Scientist: How does an antibody hold a surface where acidic side chains, arginines and exposed hydrophobic groups sit close together? That is the problem at this site on a VRR-NUC domain-containing protein from Lactobacillales.

The target sequence is: MESEHSVQSNIMMELSKSGCTVFRSNAGKVRTYDGRNIVLFPKGTPDLLGFRHADGKMFFVEVKNDIGRLRPDQIRFAKFIRQFPVLYGVARSVDDALEIIEGK

The starting antibody Fv is: VH: EVQLVQSGAEVKKPGSSVKVSCKASGGTFRLGRISWVRQAPGQGLEWMGVIISSSGTTNYAQKFQGRVTITADESTSTAYMELSSLRSEDTAVYYCARRRASSLAFDSWGQGTLVTVSS VL: NFMLTQPHSVSESPGKTVTISCTRSSGSIDSGYVQWYQQRPGSAPTTVIYEDNLRPSGVPDRFSGSIDSSSNSASLTISGLKTEDEADYYCQSGDSSLGTRVFGGGTKLTVL

The predicted pose of the binder on its target:
């Protein structure tokens, strides 16, 4: 069984080979060494985001192990983002991620 | 839509093996995640295992561990299920099933392959 | 490792409503999404509900799904029953930590 981290890393590698620039998101807050809080992406932001080189179309990819449920914040993000002409989907394998960036 | 076409019916003797094929066409050229499900006559659906074709990763139901081998060949868009040490209770229709990225449901099913195990 | 228990059969008259239950034996029903499949004799199964309560394109809105955490179960509800709804129905969920899937035992729906 492949770990969620391993699936995510494989997806990043294969999307990069497929004419995409992909970044790993970090959500929530971090505390700096001098005690300040830095607010990152909102909770519910998908694990991966980026764009296709051919047309600049933005994508968001939520990475999950097999059939696990989305958290409420992830569901809210999905409902919000589907109003816009960006690519969004949940990937549980490299094949899922490739289908998402192809707009399927 | 993705269409799954399986190999034809087989009659096997106890103790032998069977290998059923499942060829995908009509959609993406990637097999993706192919599951195998069987149904004995008059019985319910029974999940056997899955292959993630991109990594070759497999997971099998505990009942079939050691007897089932699921493989995939992306170059021919074909998945295979081999069941060894056949017994009469392995008589069933064997289905392959695939899901899209957008859904956890099996939304493409093969037509089924009847495997009959008899003396 | 868990089982999904369904009634063996249910029957109801055309135009009425039927509910088919799917109870998980161990672990929480909330730990994974539930799918529902319809199977007519001699045919491969088809999806009527996925991810608890979503309908694939072409499935009438008289089919609905729900989750009840307190009874650790899922339900398929079919309102306005039609004779073509007569089929076997299977629930399905899985163990995301093991990467396996489990089908319920199936329910034969008779429309009288």
């Amino acid at each position: 069984m492949e770990s969620e981290h391993s699936v995510q890393s494989n997806i990043m590698m294969e999307l990069s080979k497929s004419g995409c620039t992909v970044f790993r998101s970090n959500a929530g807050k971090v505390r700096t060494y001098d005690g300040r809080n830095i607010v990152l992406f909102p909770k519910g932001t998908p694990d991966l985001l980026g764009f296709r080189h051919a047309d600049g179309k933005m994508f968001f990819v939520e990475v999950k192990n097999d059939i696990g449920r989305l958290r409420p914040d992830q569901i809210r993000f999905a409902k919000f983002i589907r109003q816009f002409p960006v690519l969004y989907g949940v990937a549980r394998s490299v094949d899922d991620a490739l289908e998402i960036i192809e707009g399927k | 839509e993705v269409q799954l076409v399986q190999s034809g019916a087989e009659v096997k003797k106890p103790g032998s093996s069977v290998k059923v094929s499942c060829k995908a066409s009509g959609g993406t050229f990637r097999l993706g995640r192919i599951s195998w499900v069987r149904q004995a006559p008059g019985q319910g659906l029974e999940w056997m295992g899955v292959i993630i074709s991109s990594s070759g990763t497999t997971n099998y139901a505990q009942k079939f561990q050691g007897r089932v081998t699921i493989t995939a060949d992306e170059s021919t868009s074909t998945a295979y299920m081999e069941l060894s040490s056949l017994r009469s209770e392995d008589t069933a229709v064997y289905y392959c099933a695939r899901r899209r990225a957008s859904s956890l449901a099996f939304d493409s099913w093969g037509q089924g392959t009847l495997v009959t195990v008899s003396s | 490792n868990f089982m999904l228990t369904q009634p063996h059969s249910v029957s109801e008259s055309p135009g009425k409503t039927v509910t088919i239950s799917c109870t998980r034996s161990s672990g929480s029903i909330d730990s994974g999404y539930v799918q529902w499949y319809q199977q007519r004799p001699g045919s491969a199964p088809t999806t009527v509900i996925y991810e608890d309560n979503l309908r694939p394109s072409g499935v009438p809105d008289r089919f609905s799904g729900s989750i009840d955490s307190s009874s650790n179960s899922a339900s398929l509800t079919i309102s306005g029953l039609k004779t073509e709804d007569e089929a076997d129905y299977y629930c399905q969920s899985g163990d995301s930590s093991l990467g396996t899937r489990v089908f319920g035992g199936g329910t034969k729906l008779t429309v009288l």

Colleague: The structures and outcomes here all come from computation, not measurement. Numbering is sequential along each chain. Antibody residues are marked VH or VL, and the rest are the target's.

Scientist: What does VL Gly32Asn do in CDR-L1?

Colleague: Predicted binding is about unchanged, so the start remains our template, the best design so far. Either residue hydrogen-bonds to Arg69 through its backbone, which may be why the added amide matters little.

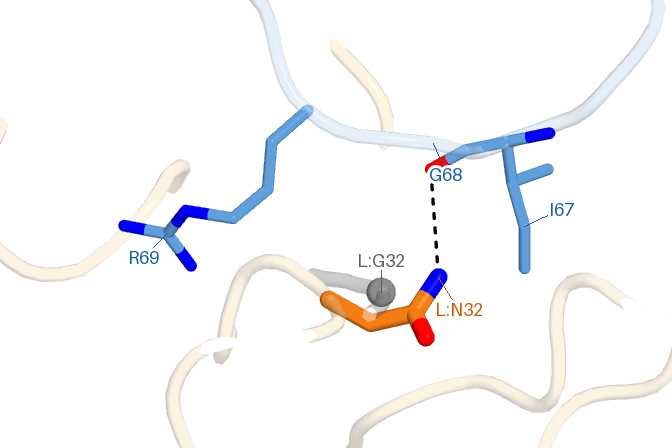
VL Gly32Asn near Ile67, Gly68 and Arg69, with the old residue gray, the new one orange and the target blue. Dashes in these pictures mark polar contacts in a single prediction; the text counts only contacts that most of the models share.

Scientist: And VH Arg99Lys, in CDR-H3?

Colleague: That is a predicted loss. The arginine forms a salt bridge with Asp96, despite lying near Arg92. Lysine keeps the charge but lacks the broad guanidinium group. The mutant cannot be placed reliably, so the cause stays uncertain.

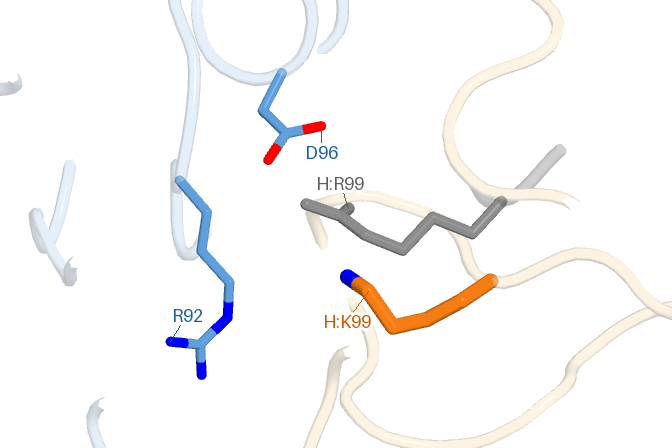
VH Arg99Lys with target Arg92 and Asp96.

Scientist: What about VH Ile52Thr in CDR-H2?

Colleague: This mutant is expected to be a stronger binder and becomes the template. Isoleucine only grazes Ser93, while threonine grazes Ser93 and Asp95. A smaller, polar group may suit those neighbors. Elsewhere, VH Ala101 gains packing against Ile100, though VH Arg33 loses its hydrogen bond to the Arg92 backbone.

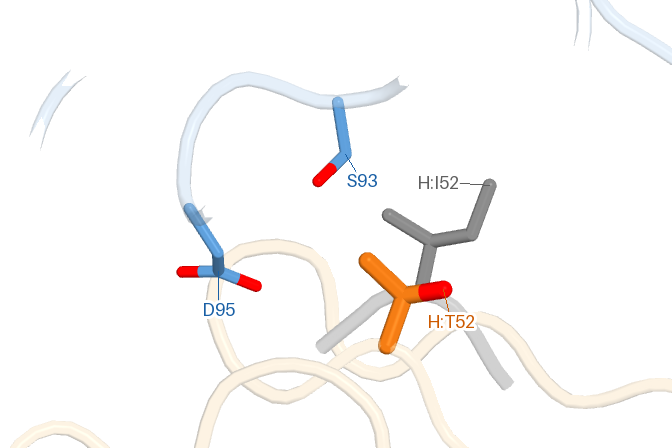
VH Ile52Thr with target Ser93 and Asp95.

Scientist: How does VH Phe29Lys fare in CDR-H1?

Colleague: It brings a predicted gain and is carried forward. Phenylalanine has no lasting contact with the target, and lysine just reaches Glu102. Attraction to that acidic helix is plausible, but so faint a contact explains little.

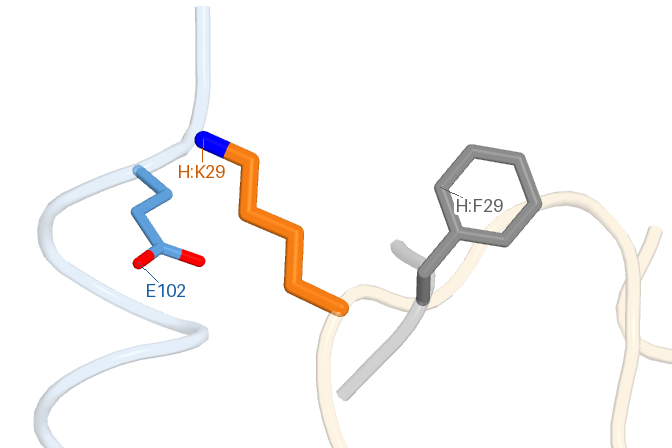
VH Phe29Lys with target Glu102.

Scientist: Suppose VH Arg30Tyr in CDR-H1 comes with VH Ser54Arg in CDR-H2?

Colleague: The result is a large predicted loss. In the template, VH Arg30 lies against Asp95 and Leu98 and pairs with Glu102, while VH Ser54 hydrogen-bonds to Asp95 through backbone and side chain. Tyrosine cannot form that salt bridge, and arginine may crowd the serine's place. With no trustworthy model of the complex, neither mutation can be singled out.

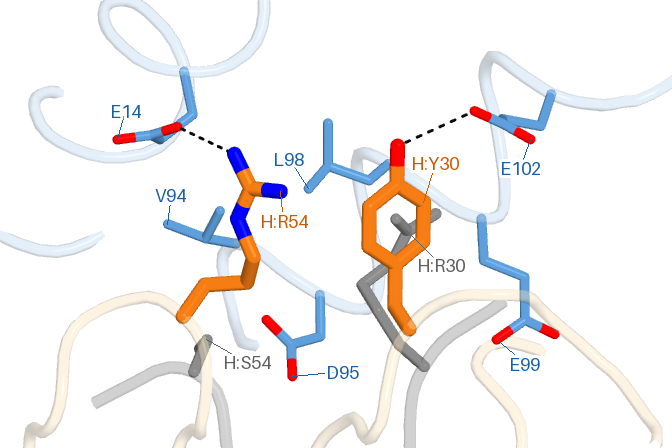
VH Arg30Tyr and VH Ser54Arg with target residues including Asp95, Leu98 and Glu102.

Scientist: What happens with VH Arg33His in CDR-H1?

Colleague: A large predicted gain makes this the template. Arginine packs against Asp66 and forms a salt bridge with it, whereas histidine hydrogen-bonds to Ser93. Asp66 now pairs with VL Arg101. The shorter side chain seems to find its own partner while letting VL take over the acid.

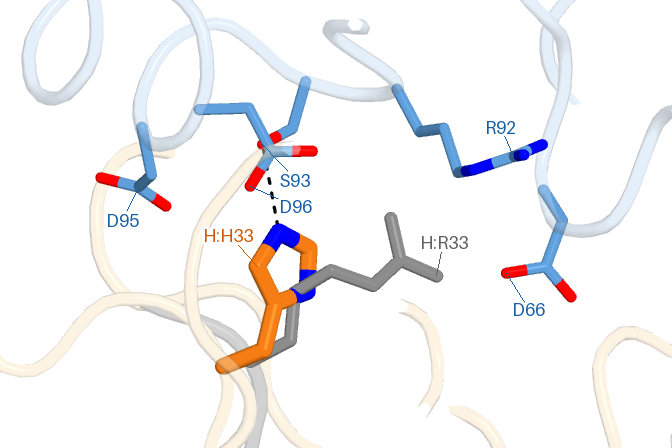
VH Arg33His with target residues including Asp66, Arg92 and Ser93.

Scientist: And VH Arg100Ser with VH Leu104Met, both in CDR-H3?

Colleague: That mutant is expected to be a weaker binder. Serine, like arginine, only brushes Glu99, and methionine keeps leucine's packing against Ile67 and Arg92. However, the backbone hydrogen bond between VH Ser102 and Val90 disappears, as does the bridge from VL Arg101 to Asp66. Either mutation might shift how the loop sits.

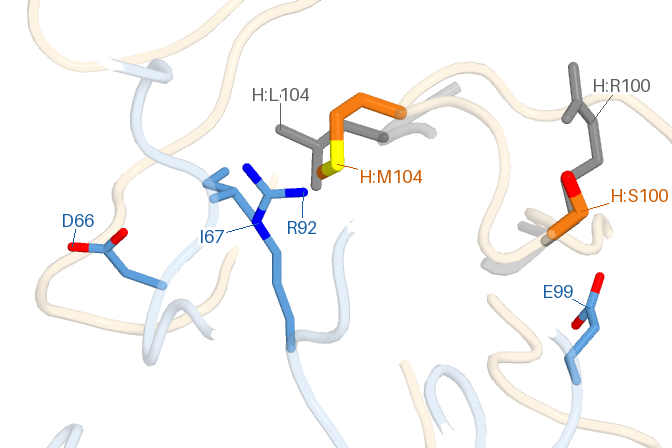
VH Arg100Ser and VH Leu104Met with target Asp66, Ile67, Arg92 and Glu99.

Scientist: What of VH Ala101Asn in CDR-H3 plus VL Ser31Tyr in CDR-L1?

Colleague: Together they give a large predicted loss. Alanine nestles against Asp96, Glu99 and Ile100, and its backbone hydrogen-bonds to Glu99. Asparagine loses that bond and the Ile100 contact, while the Val90 backbone pairing and Asp66 bridge go again. The tyrosine, like the serine, merely skims Ile67 and Arg69. Crowding in CDR-H3 seems likelier, though the effects are not separated.

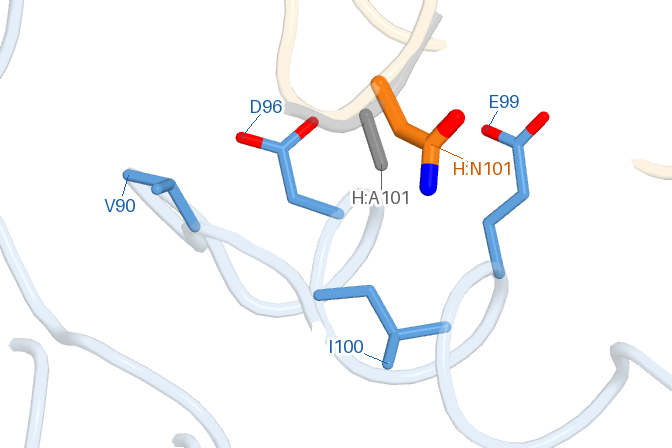
VH Ala101Asn with target Val90, Asp96, Glu99 and Ile100.

Scientist: How about VL Gly32Asn again, now with VL Gly94Ser in CDR-L3?

Colleague: The pair yields a predicted gain, and both join the template. Serine packs against Ile67, which glycine hardly reaches, while VL Ser96 gives up its contact there. Asparagine loses the backbone bond to Arg69 and only brushes Ile67 and Arg69. Its earlier neutral result points toward the serine, but that comes from a different template.

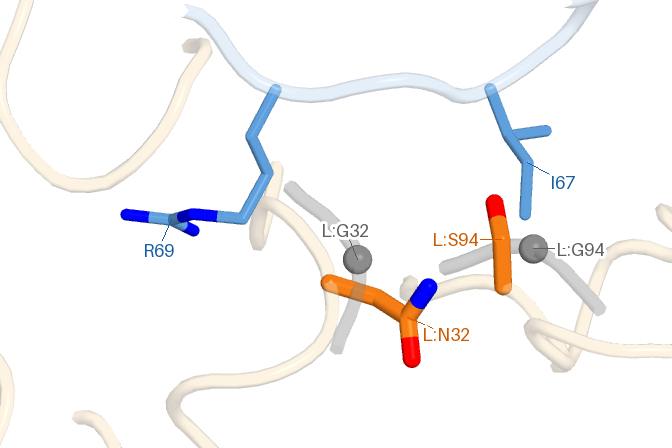
VL Gly32Asn and VL Gly94Ser with target Ile67 and Arg69.

Scientist: What follows from VH Arg98Lys in CDR-H3 with VL Ser94Thr?

Colleague: A predicted loss, so the template stands. Lysine preserves arginine's salt bridge with Glu99. Threonine has less contact with Ile67 than serine does, and VH Leu104 also leaves Ile67, although VL Ser96 returns to it. The extra methyl may disturb this packing, but the lysine could contribute too.

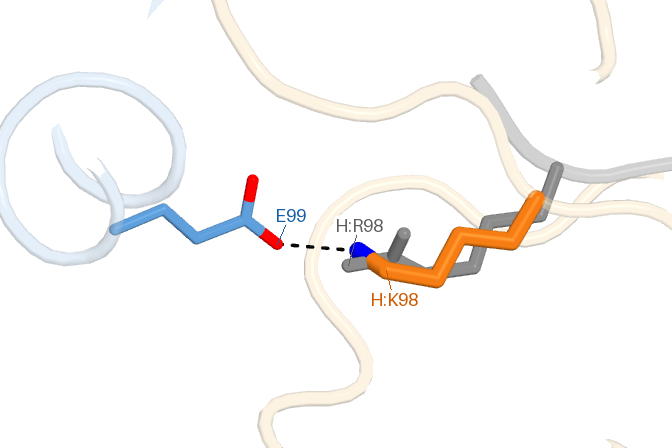
VH Arg98Lys with target Glu99.

Scientist: And VH Ser53Lys in CDR-H2?

Colleague: It is expected to be a weaker binder. Serine scarcely meets Asp95, whereas lysine packs against it and forms a salt bridge. The like-charged VH Glu74 is also no longer near Asp95. These changes look favorable, so the contacts do not explain the outcome.

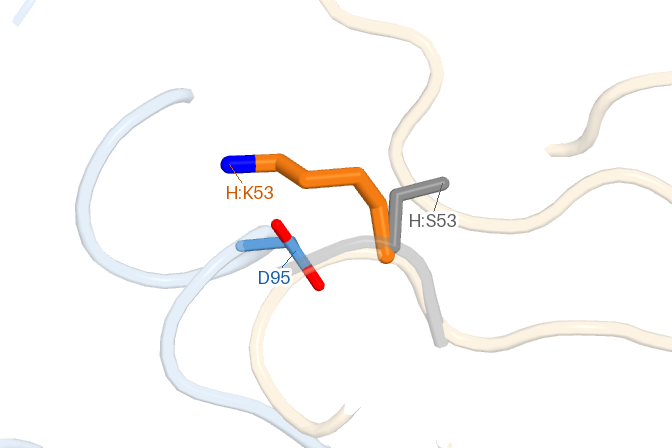
VH Ser53Lys with target Asp95.

Scientist: What does VH Leu104Glu do?

Colleague: The predicted loss is large. Leucine rests against both Ile67 and Arg92. Glutamate keeps the Ile67 contact and forms a salt bridge with Arg92, but VL Arg101 loses Asp66 and VH Arg99 ends up near Arg92. Stripping water from a carboxylate here probably costs more than the new bridge repays.

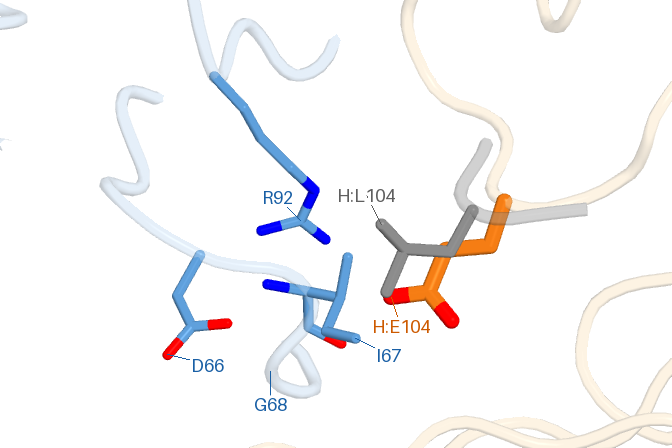
VH Leu104Glu with target Asp66, Ile67, Gly68 and Arg92.

Scientist: And the reversal, VH His33Arg, on this template?

Colleague: It is expected to be a much weaker binder. Arginine regains Asp66 but gives up the Ser93 hydrogen bond. VH Ala101 loses Ile100, and VH Arg99 again sits near Arg92. Both directions of the swap favor histidine, perhaps because it lets neighboring contacts settle better.

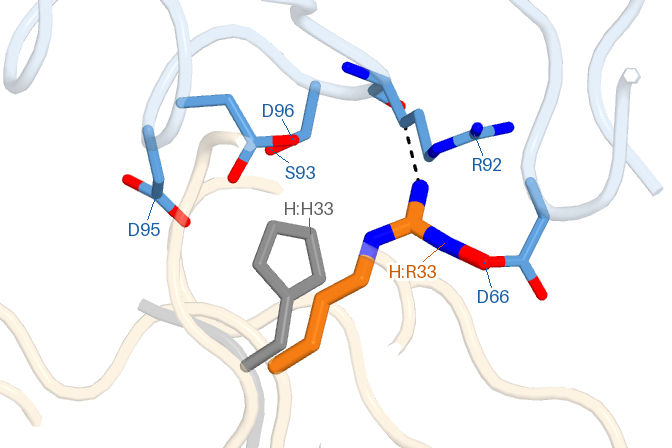
VH His33Arg with target residues including Asp66, Arg92 and Ser93.

Scientist: How do VH Arg99Asn and VH Ala101Lys fare together?

Colleague: They produce a large predicted loss. Asparagine drops the Asp96 salt bridge, and lysine retains only Asp96 among alanine's partners. VH Thr28 and VH Gly32 gain hydrogen bonds to the helix, but VH Ser54 loses Asp95 and the Val90 backbone pairing breaks. This suggests a shifted interface, which either mutation could cause.

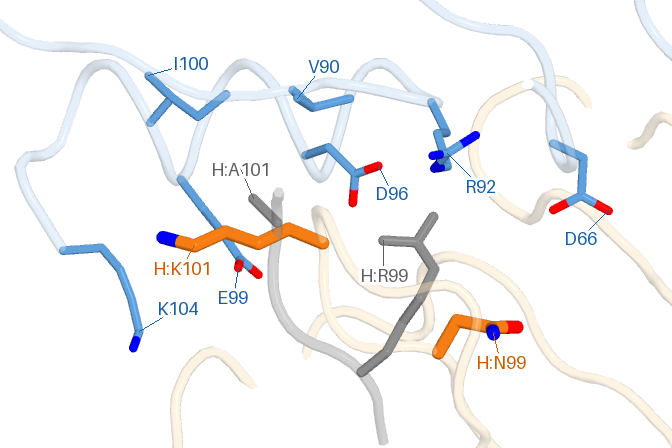
VH Arg99Asn and VH Ala101Lys with target residues including Val90, Asp96, Glu99 and Ile100.

Scientist: What about VH Ser102Asp in CDR-H3?

Colleague: That comes out as a predicted loss. Aspartate keeps serine's hydrogen bonds to the Val90 backbone, adding packing against Gly89 and a salt bridge with Arg82. The contacts leave this unexplained, though burying a charge may be costly.

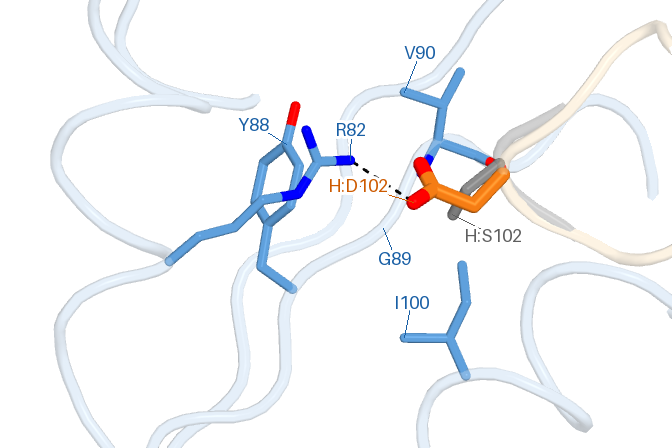
VH Ser102Asp with target residues including Arg82, Gly89 and Val90.

Scientist: Which design ranks highest overall?

Colleague: The template carrying VH Phe29Lys, VH Arg33His, VH Ile52Thr, VL Gly32Asn and VL Gly94Ser. It is expected to be a much stronger binder than the start, and its interface is modelled with confidence.

Its sequence is: VH: EVQLVQSGAEVKKPGSSVKVSCKASGGTKRLGHISWVRQAPGQGLEWMGVITSSSGTTNYAQKFQGRVTITADESTSTAYMELSSLRSEDTAVYYCARRRASSLAFDSWGQGTLVTVSS VL: NFMLTQPHSVSESPGKTVTISCTRSSGSIDSNYVQWYQQRPGSAPTTVIYEDNLRPSGVPDRFSGSIDSSSNSASLTISGLKTEDEADYYCQSSDSSLGTRVFGGGTKLTVL

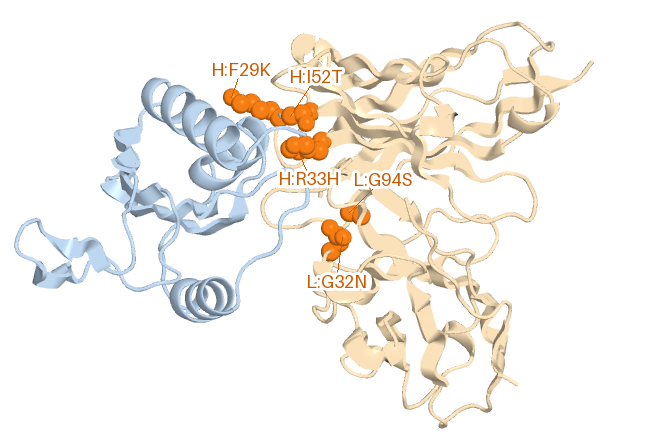
The whole final complex, with the target pale blue, the antibody pale orange and side chains that differ from the start as orange spheres.

Scientist: So what does this target want from a binder?

Colleague: Along the acidic helix, the predictions favor arginines: VH Arg30 for Glu102, VH Arg98 for Glu99 and VH Arg99 for Asp96. Around Ser93 and Asp95, they favor compact polar residues, namely VH His33, VH Thr52 and VH Ser54. Small VH Ala101 and VH Ser102 hold CDR-H3 against the helix and the Val90 backbone.

On the neighboring loop, hydrophobic VH Leu104 and small VL Ser94 cover Ile67, VL Arg101 pairs with Asp66, and VL Tyr33 and VL Asp52 engage Arg69.

The predictions disfavor arginine at VH 33, lysine at VH 53, acids at VH 102 or VH 104 and, judging only from paired mutations, bulk at VH 101. Each of those single charged substitutions adds a salt bridge yet gives a predicted loss, so a new charge pair should be weighed against the fit around it.